Scientist: The site poses a mixed chemical problem. Part of it is a greasy strip that needs shielding from water, but acidic side chains and exposed backbone groups sit close by, and they want polar partners. A binder has to satisfy both. The target is RPC9 from Streptophyta, a subunit of RNA polymerase III, the enzyme that makes transfer RNAs.

Target sequence: MKVLDASAGLLTNFEVLEVLKERGTRTEADESGVPGPATPSEQKVHDYLVHSPAGTQTRKSIQTFTEAIKELELLKAEKLQMVNLRPSIPVEVHLVVEDCDERLTTDAVEALIATVDETLPPAPEAAGPTEDEAT

Starting binder, 67 residues: YSFEEVKKEIEEVMKDLDKVLKGEKDEEYREFRKAAERFIKQGNIPMLRRLLPYLRKYLRKKIREMS

The predicted pose of the binder on its target:
Amino acid sequence: MKVLDASAGLLTNFEVLEVLKERGTRTEADESGVPGPATPSEQKVHDYLVHSPAGTQTRKSIQTFTEAIKELELLKAEKLQMVNLRPSIPVEVHLVVEDCDERLTTDAVEALIATVDETLPPAPEAAGPTEDEAT
Amino acid sequence: YSFEEVKKEIEEVMKDLDKVLKGEKDEEYREFRKAAERFIKQGNIPMLRRLLPYLRKYLRKKIREMS
């Protein structure tokens, strides 16, 4: 789901998640039962996105990735989808790059995957709480 | 396509691929399966819809190679 923003055309899921947090979504459950300032729909999107690659990304990691691939002749939408998807295998690169066989060599696809691995942190592997450290 | 419709079609093509490959290791098919499992867990209908024609093309290719 894409959040409508005044600057929108192309927002990464990370940027959508930041907008949702500014609108009052919360990562932890609301214990008081009092509705938060965000709508239930906004909170559901937030909960989905925190478990996607966007949940572990930062502005710096996205900038580093974008700079590393700027020499490739990719469309802005294709670069955005790579950030959102975090392709880890060649099949996934082919799904987001139009006519990938004609535009990227096998070596370029492998180099792209390596760049993704080096610059974009992996998504959380499992949903839900991982530790019970706080009392 | 609804999520259930595209999921079912993906699974049917993968069943056919399992039969054609007869349990042989095929790295590209493993990549297709990993992508399908990921997108099914996510409920990512747009990516499943993009994956389906690639998976069908791959099945046709393997059928011709295994003839």
């Amino acid at each position: 789901m894409k959040v409508l923003d005044a600057s929108a055309g192309l927002l990464t899921n990370f940027e959508v998640l930041e907008v949702l947090k500014e609108r009052g979504t919360r990562t932890e459950a609301d214990e008081s039962g009092v509705p938060g300032p965000a709508t239930p729909s906004e909170q559901k999107v937030h909960d989905y996105l925190v478990h996607s690659p966007a949940g572990t990304q930062t502005r710096k990691s996205i900038q580093t990735f974008t700079e590393a691939i700027k020499e490739l002749e990719l469309l802005k939408a294709e670069k955005l989808q790579m950030v959102n998807l975090r392709p880890s295998i060649p099949v996934e690169v082919h799904l987001v790059v139009e006519d990938c066989d004609e535009r990227l060599t096998t070596d370029a696809v492998e180099a792209l995957i390596a760049t993704v691995d080096e610059t974009l942190p992996p998504a959380p592997e499992a949903a839900g709480p991982t530790e019970d450290e706080a009392t | 396509y609804s999520f259930e419709e595209v999921k079912k079609e993906i699974e049917e093509v993968m069943k056919d691929l399992d039969k054609v490959l007869k349990g042989e290791k095929d790295e590209e098919y493993r990549e297709f399966r990993k992508a399908a499992e990921r997108f099914i867990k996510q409920g990512n209908i747009p990516m499943l819809r993009r994956l389906l024609p690639y998976l069908r093309k791959y099945l046709r290719k393997k059928i011709r190679e295994m003839s």

Every structure here is computed, and so is every shift in binding; none has been measured. Where does the starting binder touch the target?

Colleague: Through its helices 2 and 3. On helix 2, E31 and F32 lie against the target's V91, with E31 also reaching P90. R38 forms a salt bridge with the target's E92 and hydrogen-bonds to the backbone of L85, while F39 covers L85 and L95. On helix 3, L51 and Y54 cover L95, and R50 hydrogen-bonds to Q81 and to the backbone of L95. That binder is the first template.

Scientist: Take K34→L + A35→V + Q42→V, all on helix 2. Each adds greasy character. What happens?

Colleague: Predicted affinity falls sharply, so the template stays. Before the change, K34 grazes the target's I89, A35 grazes I89, V91 and E92, and Q42 grazes Y48. Afterwards the model cannot settle on a placement, so there are no new contacts to read. A leucine near I89 looks reasonable on paper, and the old contacts don't say which change does the harm.

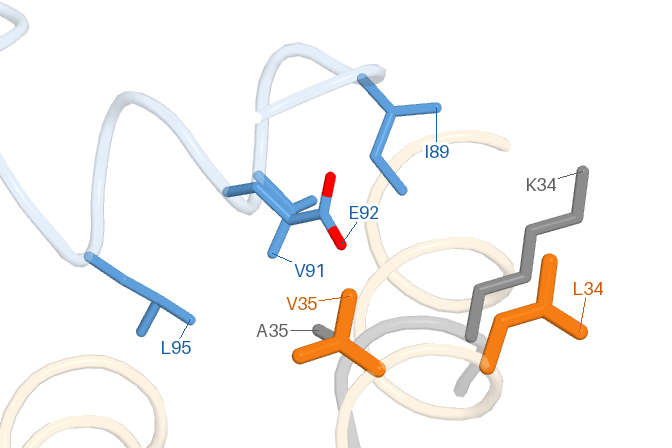
Binder changes A35→V and K34→L, with old side chains in gray, new ones in orange and target residues I89, V91, E92 and L95 in blue. In every panel, a dashed line is a polar contact in that particular model; the text follows the consensus of the predictions, so the two can differ.

Scientist: Next is Q42→E + P46→M. Position 42 is near the end of helix 2, and 46 is at the start of helix 3.

Colleague: This variant is more likely to bind, by the model, and both changes enter the template. The contacts hardly explain it. E42 grazes the target's Y48 just as Q42 did, and neither P46 nor M46 has a lasting contact with the target. Methionine may suit a helix better than proline, which lacks a backbone NH to donate, but that is an inference, and the two changes are not separated.

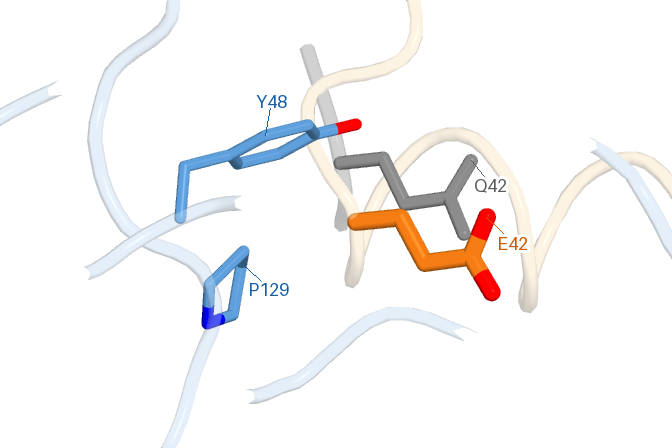
Binder change Q42→E beside target residues Y48 and P129.

Scientist: Now K34→G + I45→V. The first strips a side chain from helix 2; the second trims one at the start of helix 3.

Colleague: It is predicted to impair binding, though not drastically, and the template is kept. In the current template K34 lies against the target's I89, and G34 loses that contact. Glycine has no side chain to offer I89, which probably matters. Position 45 is away from the target before and after, but its share is untested.

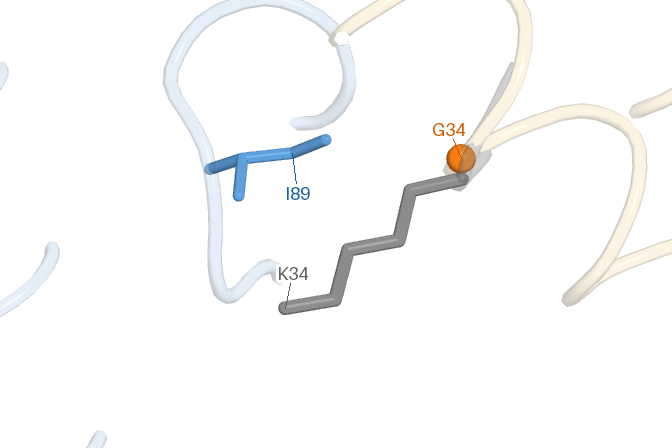
Binder change K34→G beside target residue I89.

Scientist: What about E31→V + G43→M? E31 is on helix 2, and G43 is in the loop between helices 2 and 3.

Colleague: Predicted affinity is much lower, and neither change is kept. E31 rests on the target's P90 and V91, where valine might seem at home, while G43 has no lasting contact. The variant has no reliable predicted placement. One possible reason is the loop: glycine allows backbone shapes that methionine resists. The pair leaves that unresolved.

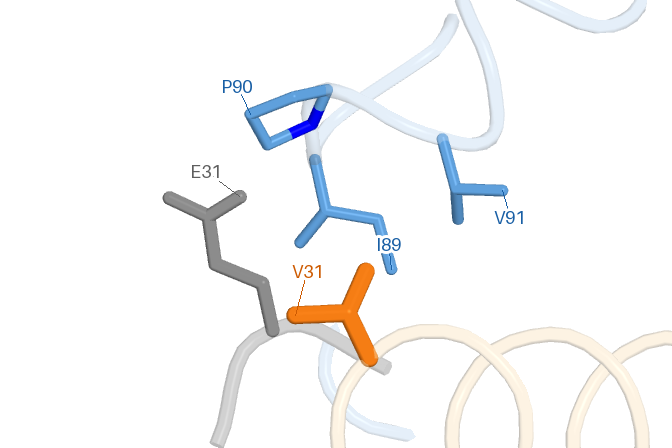
Binder change E31→V beside target residues I89, P90 and V91.

Scientist: Then A35→M + E42→L + N44→F, with two changes on helix 2 and one in the loop after it. All three side chains become large and greasy.

Colleague: The model calls this combination highly damaging, so the template is unchanged. A35 grazes the target's I89, V91 and E92, E42 grazes Y48, and N44 grazes Y48 and L85. None of the replacements gets a dependable position. A plausible reason is size: methionine is far bulkier than alanine, and position 35 faces the target closely. Still, three changes share the blame.

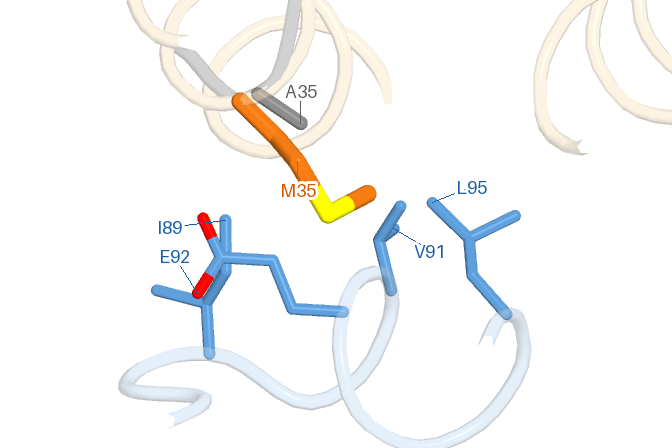
Binder change A35→M, with the variant laid onto the earlier design's pose, beside target residues I89, V91, E92 and L95.

Scientist: Does A35→M fare differently with L51→F? L51 is on helix 3.

Colleague: No, predicted affinity again drops a long way, and the template holds. L51 sits against the target's L95, and A35 has only its light contacts. The model finds no trustworthy arrangement for the new pair. Both replacements add bulk, which may be more than this interface can absorb, but the variant cannot say which one matters more.

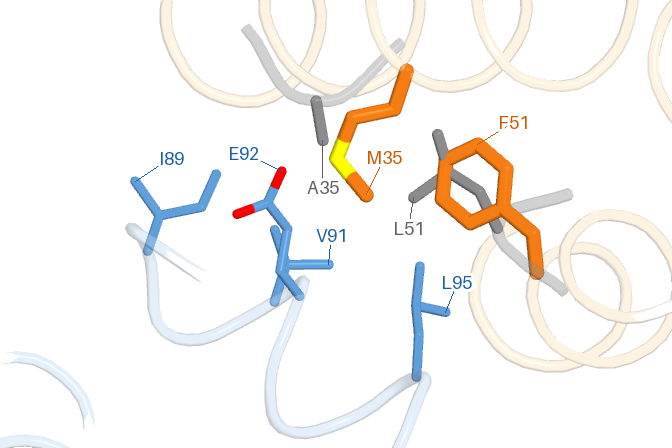
Binder changes A35→M and L51→F beside target residues I89, V91, E92 and L95.

Scientist: Consider E42→M + R50→S, one on helix 2 and one on helix 3.

Colleague: This is much less likely to bind, by the model, and the template stays put. R50 hydrogen-bonds to the target's Q81 and to the backbone of L95, and also lies along L95. S50 keeps only a faint touch on L95. M42 still grazes Y48 and adds a light touch on P53, while E31 loses P90. Serine is probably too short to replace the arginine's reach, though E42→M may contribute.

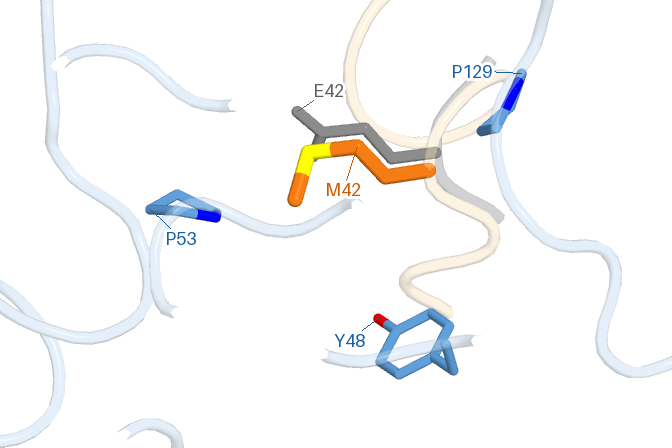
Binder change E42→M beside target residues Y48, P53 and P129.

Scientist: And E31→I + K34→I + R50→T? Three polar or charged side chains give way to two isoleucines and a threonine.

Colleague: Predicted affinity collapses, and none of the three is adopted. In the template E31 covers the target's P90 and V91, K34 covers I89, and R50 makes its two hydrogen bonds. With no dependable placement for the variant, the new contacts are unknown. Threonine, like serine, is much shorter than arginine, so losing those bonds is a likely part of the cost.

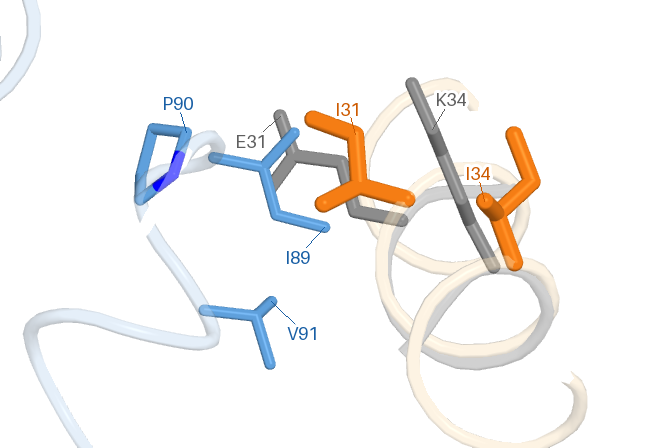
Binder changes E31→I and K34→I, with the variant laid onto the earlier design's pose, beside target residues I89, P90 and V91.

Scientist: Try K22→R + E31→Q + F32→I. K22 is in the loop before helix 2; the other two are on that helix.

Colleague: It is predicted to improve binding, and all three changes join the template. Q31 keeps P90 and V91 of the target, adds I89, and hydrogen-bonds to the backbone of V91. I32 still rests on V91, as F32 did, and position 22 has no lasting contact either way. The new hydrogen bond is a reasonable explanation, since glutamine keeps the length of glutamate without its charge. The three are not tested apart.

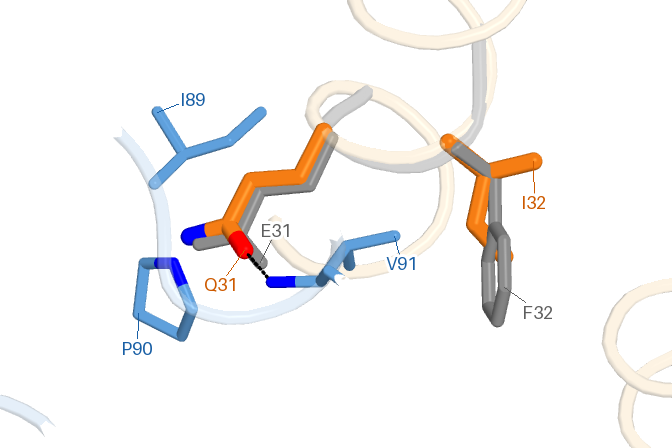
Binder changes E31→Q and F32→I, with the old binder laid onto the new pose, beside target residues I89, P90 and V91.

Scientist: From that template, Q31→R + R38→I + E42→K, all on helix 2. Two changes alter charge, and one makes an arginine greasy.

Colleague: This one is predicted to be severely damaging, so Q31, R38 and E42 remain. R38 has a salt bridge with the target's E92 and a hydrogen bond to the backbone of L85. Isoleucine can form neither, which probably costs a good deal. The variant has no clear placement, and the other two changes may also hurt.

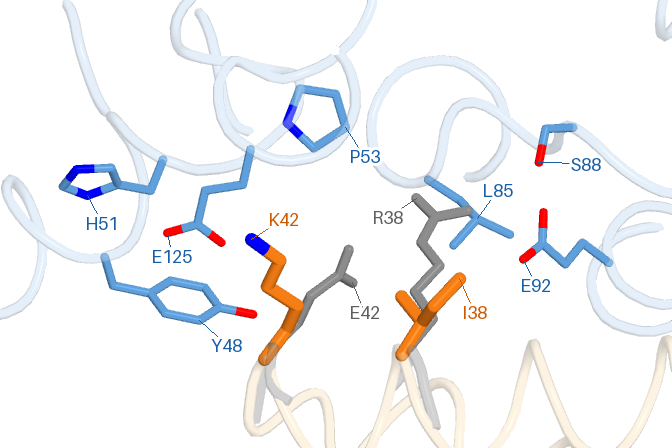
Binder changes R38→I and E42→K, with the variant laid onto the earlier design's pose, beside target residues Y48, H51, P53, L85, S88, E92 and E125.

Scientist: What if helix 3 is trimmed, with M47→A + L51→A?

Colleague: Predicted affinity falls heavily, and the template is retained. M47 covers the target's L85, and L51 covers L95. Alanine has much less greasy surface for either leucine, a likely reason the model loses its grip on the complex. Which trim costs more is unknown.

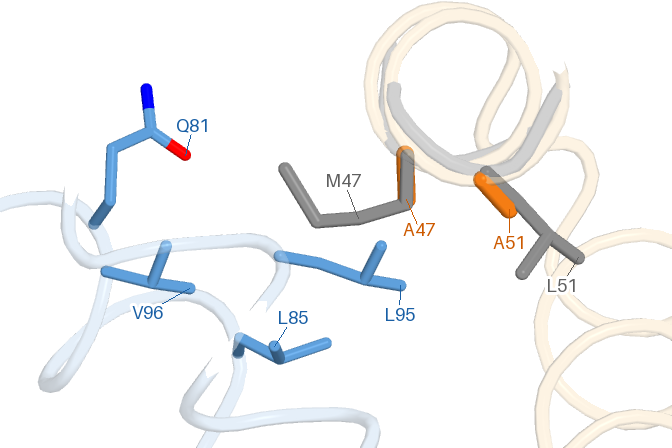
Binder changes M47→A and L51→A, with the variant laid onto the earlier design's pose, beside target residues Q81, L85, L95 and V96.

Scientist: R30→L + F39→V + L51→F moves bulk around: less at 39 on helix 2, more at 51 on helix 3. R30 is also on helix 2.

Colleague: Binding is predicted to weaken, by less than in the arginine and alanine swaps, and the template stands. The binder shifts on the target. F51 gains V91 while keeping L95, and M47 and R50 also move onto L95, with R50 reaching V96. But V39 loses L85 and E92, and Q31 loses both P90 and V91, including its hydrogen bond. Valine's smaller size at 39 may prompt the shift. R30 has no lasting contact before or after.

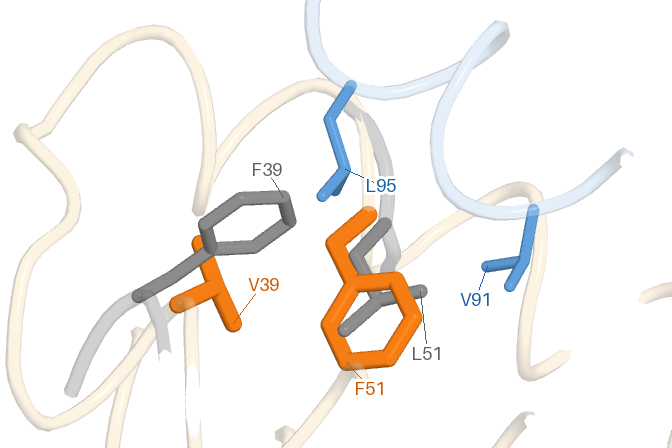
Binder changes F39→V and L51→F, with the old binder laid onto the new pose, beside target residues V91 and L95.

Scientist: Here is Y1→W + R50→M. Y1 is in the loose starting segment; R50 is on helix 3.

Colleague: The model puts this variant far below the template, which is unchanged. Y1 has no lasting contact with the target, whereas R50 hydrogen-bonds to the backbone of L95. Methionine is long but cannot make that bond, so position 50 is the likelier culprit. The variant's own placement is too uncertain to confirm it.

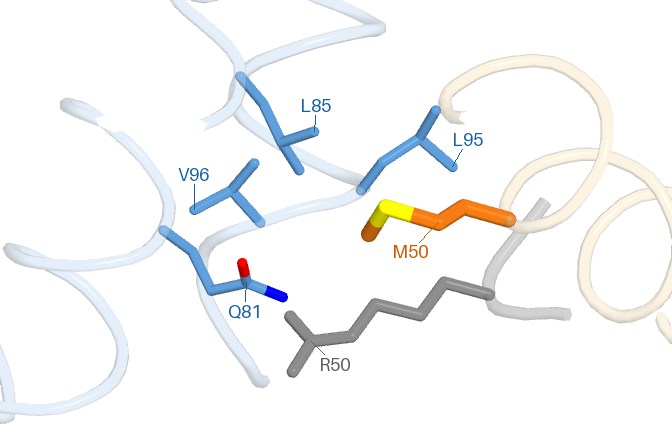
Binder change R50→M beside target residues Q81, L85, L95 and V96.

Scientist: Then Y1→I + A35→V + Y54→L. Position 54, on helix 3, goes from aromatic to aliphatic.

Colleague: Predicted affinity is much lower, and the template keeps its residues. L54 still covers the target's H94 and L95, as Y54 did. V35 presses on I89 and E92 more firmly than A35, R50 moves onto L95, and the binder's K57 gains a salt bridge with D101. Yet the binder shifts, and Q31 loses P90, V91 and its hydrogen bond. Extra bulk at 35 may push helix 2 out of place, though Y54→L could also contribute.

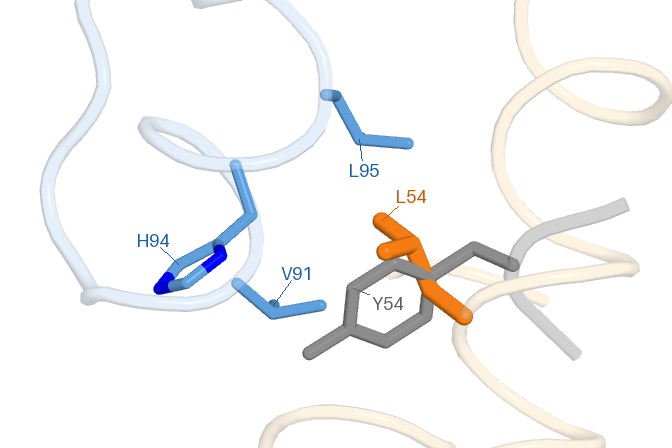
Binder change Y54→L beside target residues V91, H94 and L95.

Scientist: How does Y1→F + F39→I do? The second swaps an aromatic ring on helix 2 for a branched aliphatic chain.

Colleague: Poorly: it is predicted to impair binding strongly, and F39 stays in the template. F39 covers the target's L85, E92 and L95, while I39 keeps only L95. The binder shifts, Q31 again loses P90, V91 and its hydrogen bond, and R50 moves onto L95. Isoleucine is smaller than phenylalanine and probably cannot span the same surface. Position 1 touches nothing lasting in either form.

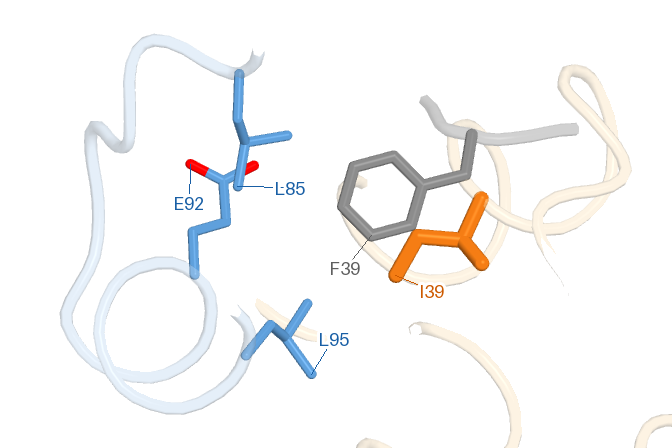
Binder change F39→I beside target residues L85, E92 and L95.

Scientist: L51→W + Y54→N makes one helix 3 side chain larger and the other smaller and more polar.

Colleague: The variant is far less likely to bind, by the model, and neither change is carried forward. L51 lies against the target's L95, and Y54 against H94 and L95. Asparagine lacks the tyrosine's broad ring, a probable loss beside L95. With no firm placement predicted, the tryptophan's part stays open.

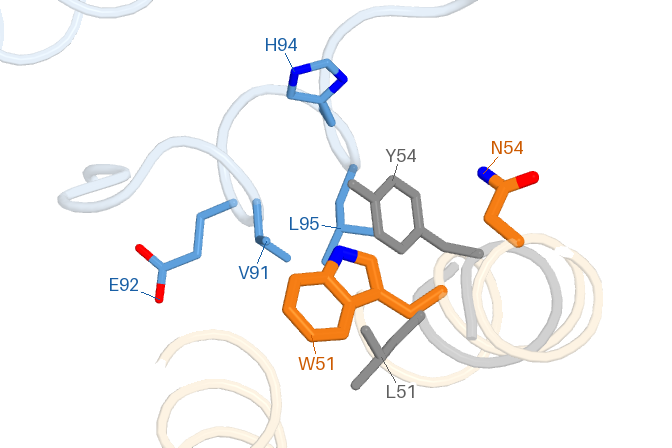
Binder changes Y54→N and L51→W, with the variant laid onto the earlier design's pose, beside target residues V91, E92, H94 and L95.

Scientist: Now F39→K + E42→M, both on helix 2. One puts a charge where a ring was, and the other removes a charge.

Colleague: Predicted affinity plunges, and the template is untouched. F39 shields the target's L85 and L95 and also meets E92. A lysine might pair with E92, but its charge is a poor match for two leucines, which may outweigh that. E42 only grazes Y48. No dependable pose emerges, so the split between the changes is unclear.

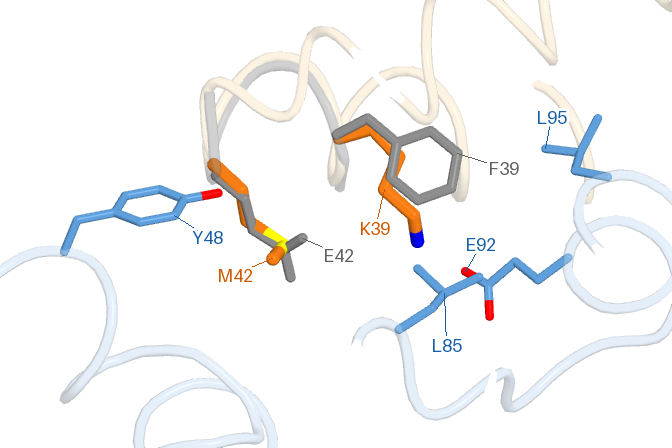
Binder changes F39→K and E42→M, with the variant laid onto the earlier design's pose, beside target residues Y48, L85, E92 and L95.

Scientist: And Y1→S + K41→G? K41 is late in helix 2, and Y1 is the first residue.

Colleague: Together they are predicted to be advantageous, and both enter the template. That is hard to read from the contacts. K41 only grazes the target's E125, G41 loses even that, and position 1 has no lasting contact. Meanwhile the unchanged M47 now reaches L95. That extra greasy contact may help, but what produces it is unclear.

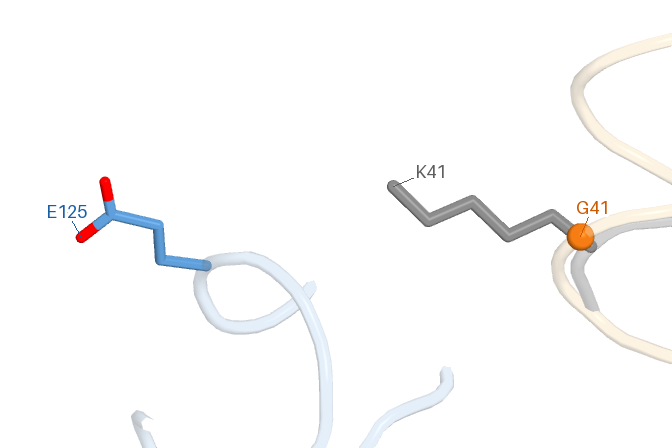
Binder change K41→G beside target residue E125.

Scientist: So where does the template end up?

Colleague: It carries Y1→S, K22→R, E31→Q, F32→I, K41→G, Q42→E and P46→M. Its predicted affinity is far higher than the starting binder's, and the model is confident of the interface. Whether it binds in reality is unknown.

Final binder: SSFEEVKKEIEEVMKDLDKVLRGEKDEEYRQIRKAAERFIGEGNIMMLRRLLPYLRKYLRKKIREMS

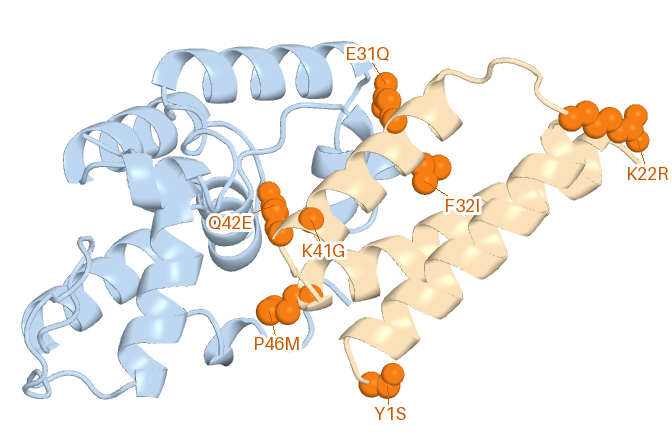
The whole final complex, with the target in pale blue, the binder in pale orange and the side chains that differ from the start shown as orange spheres.

Scientist: What does this target want from a binder, then?

Colleague: The predictions favor a greasy core with polar anchors around it. For the target's L85 and L95, they favor a full-sized phenylalanine at 39; valine, isoleucine and lysine all come out worse, though always with company. M47 and L51 belong to the same core. Trimming both to alanine is costly, and no variant with phenylalanine or tryptophan at 51 gains. At 54, tyrosine covers V91, H94 and L95, and neither leucine nor asparagine appears in a better variant.

The anchors are R38, for E92 and the backbone of L85 and R86, and R50, for the backbone of L95. Serine, threonine and methionine at 50 all accompany large predicted losses. At 31, glutamine is favored for its reach along I89, P90 and V91 and its hydrogen bond to the V91 backbone, with isoleucine at 32 beside it on V91. K34 is best left to cover I89.

At 42, glutamate is the only replacement found in an improved variant, and in the final model its backbone hydrogen-bonds to Y48. What to avoid is extra bulk at 35, greasy replacements for the arginines, and smaller or charged side chains at 39. Most of these changes were tested in groups, so each is a lead to test singly, not a settled rule.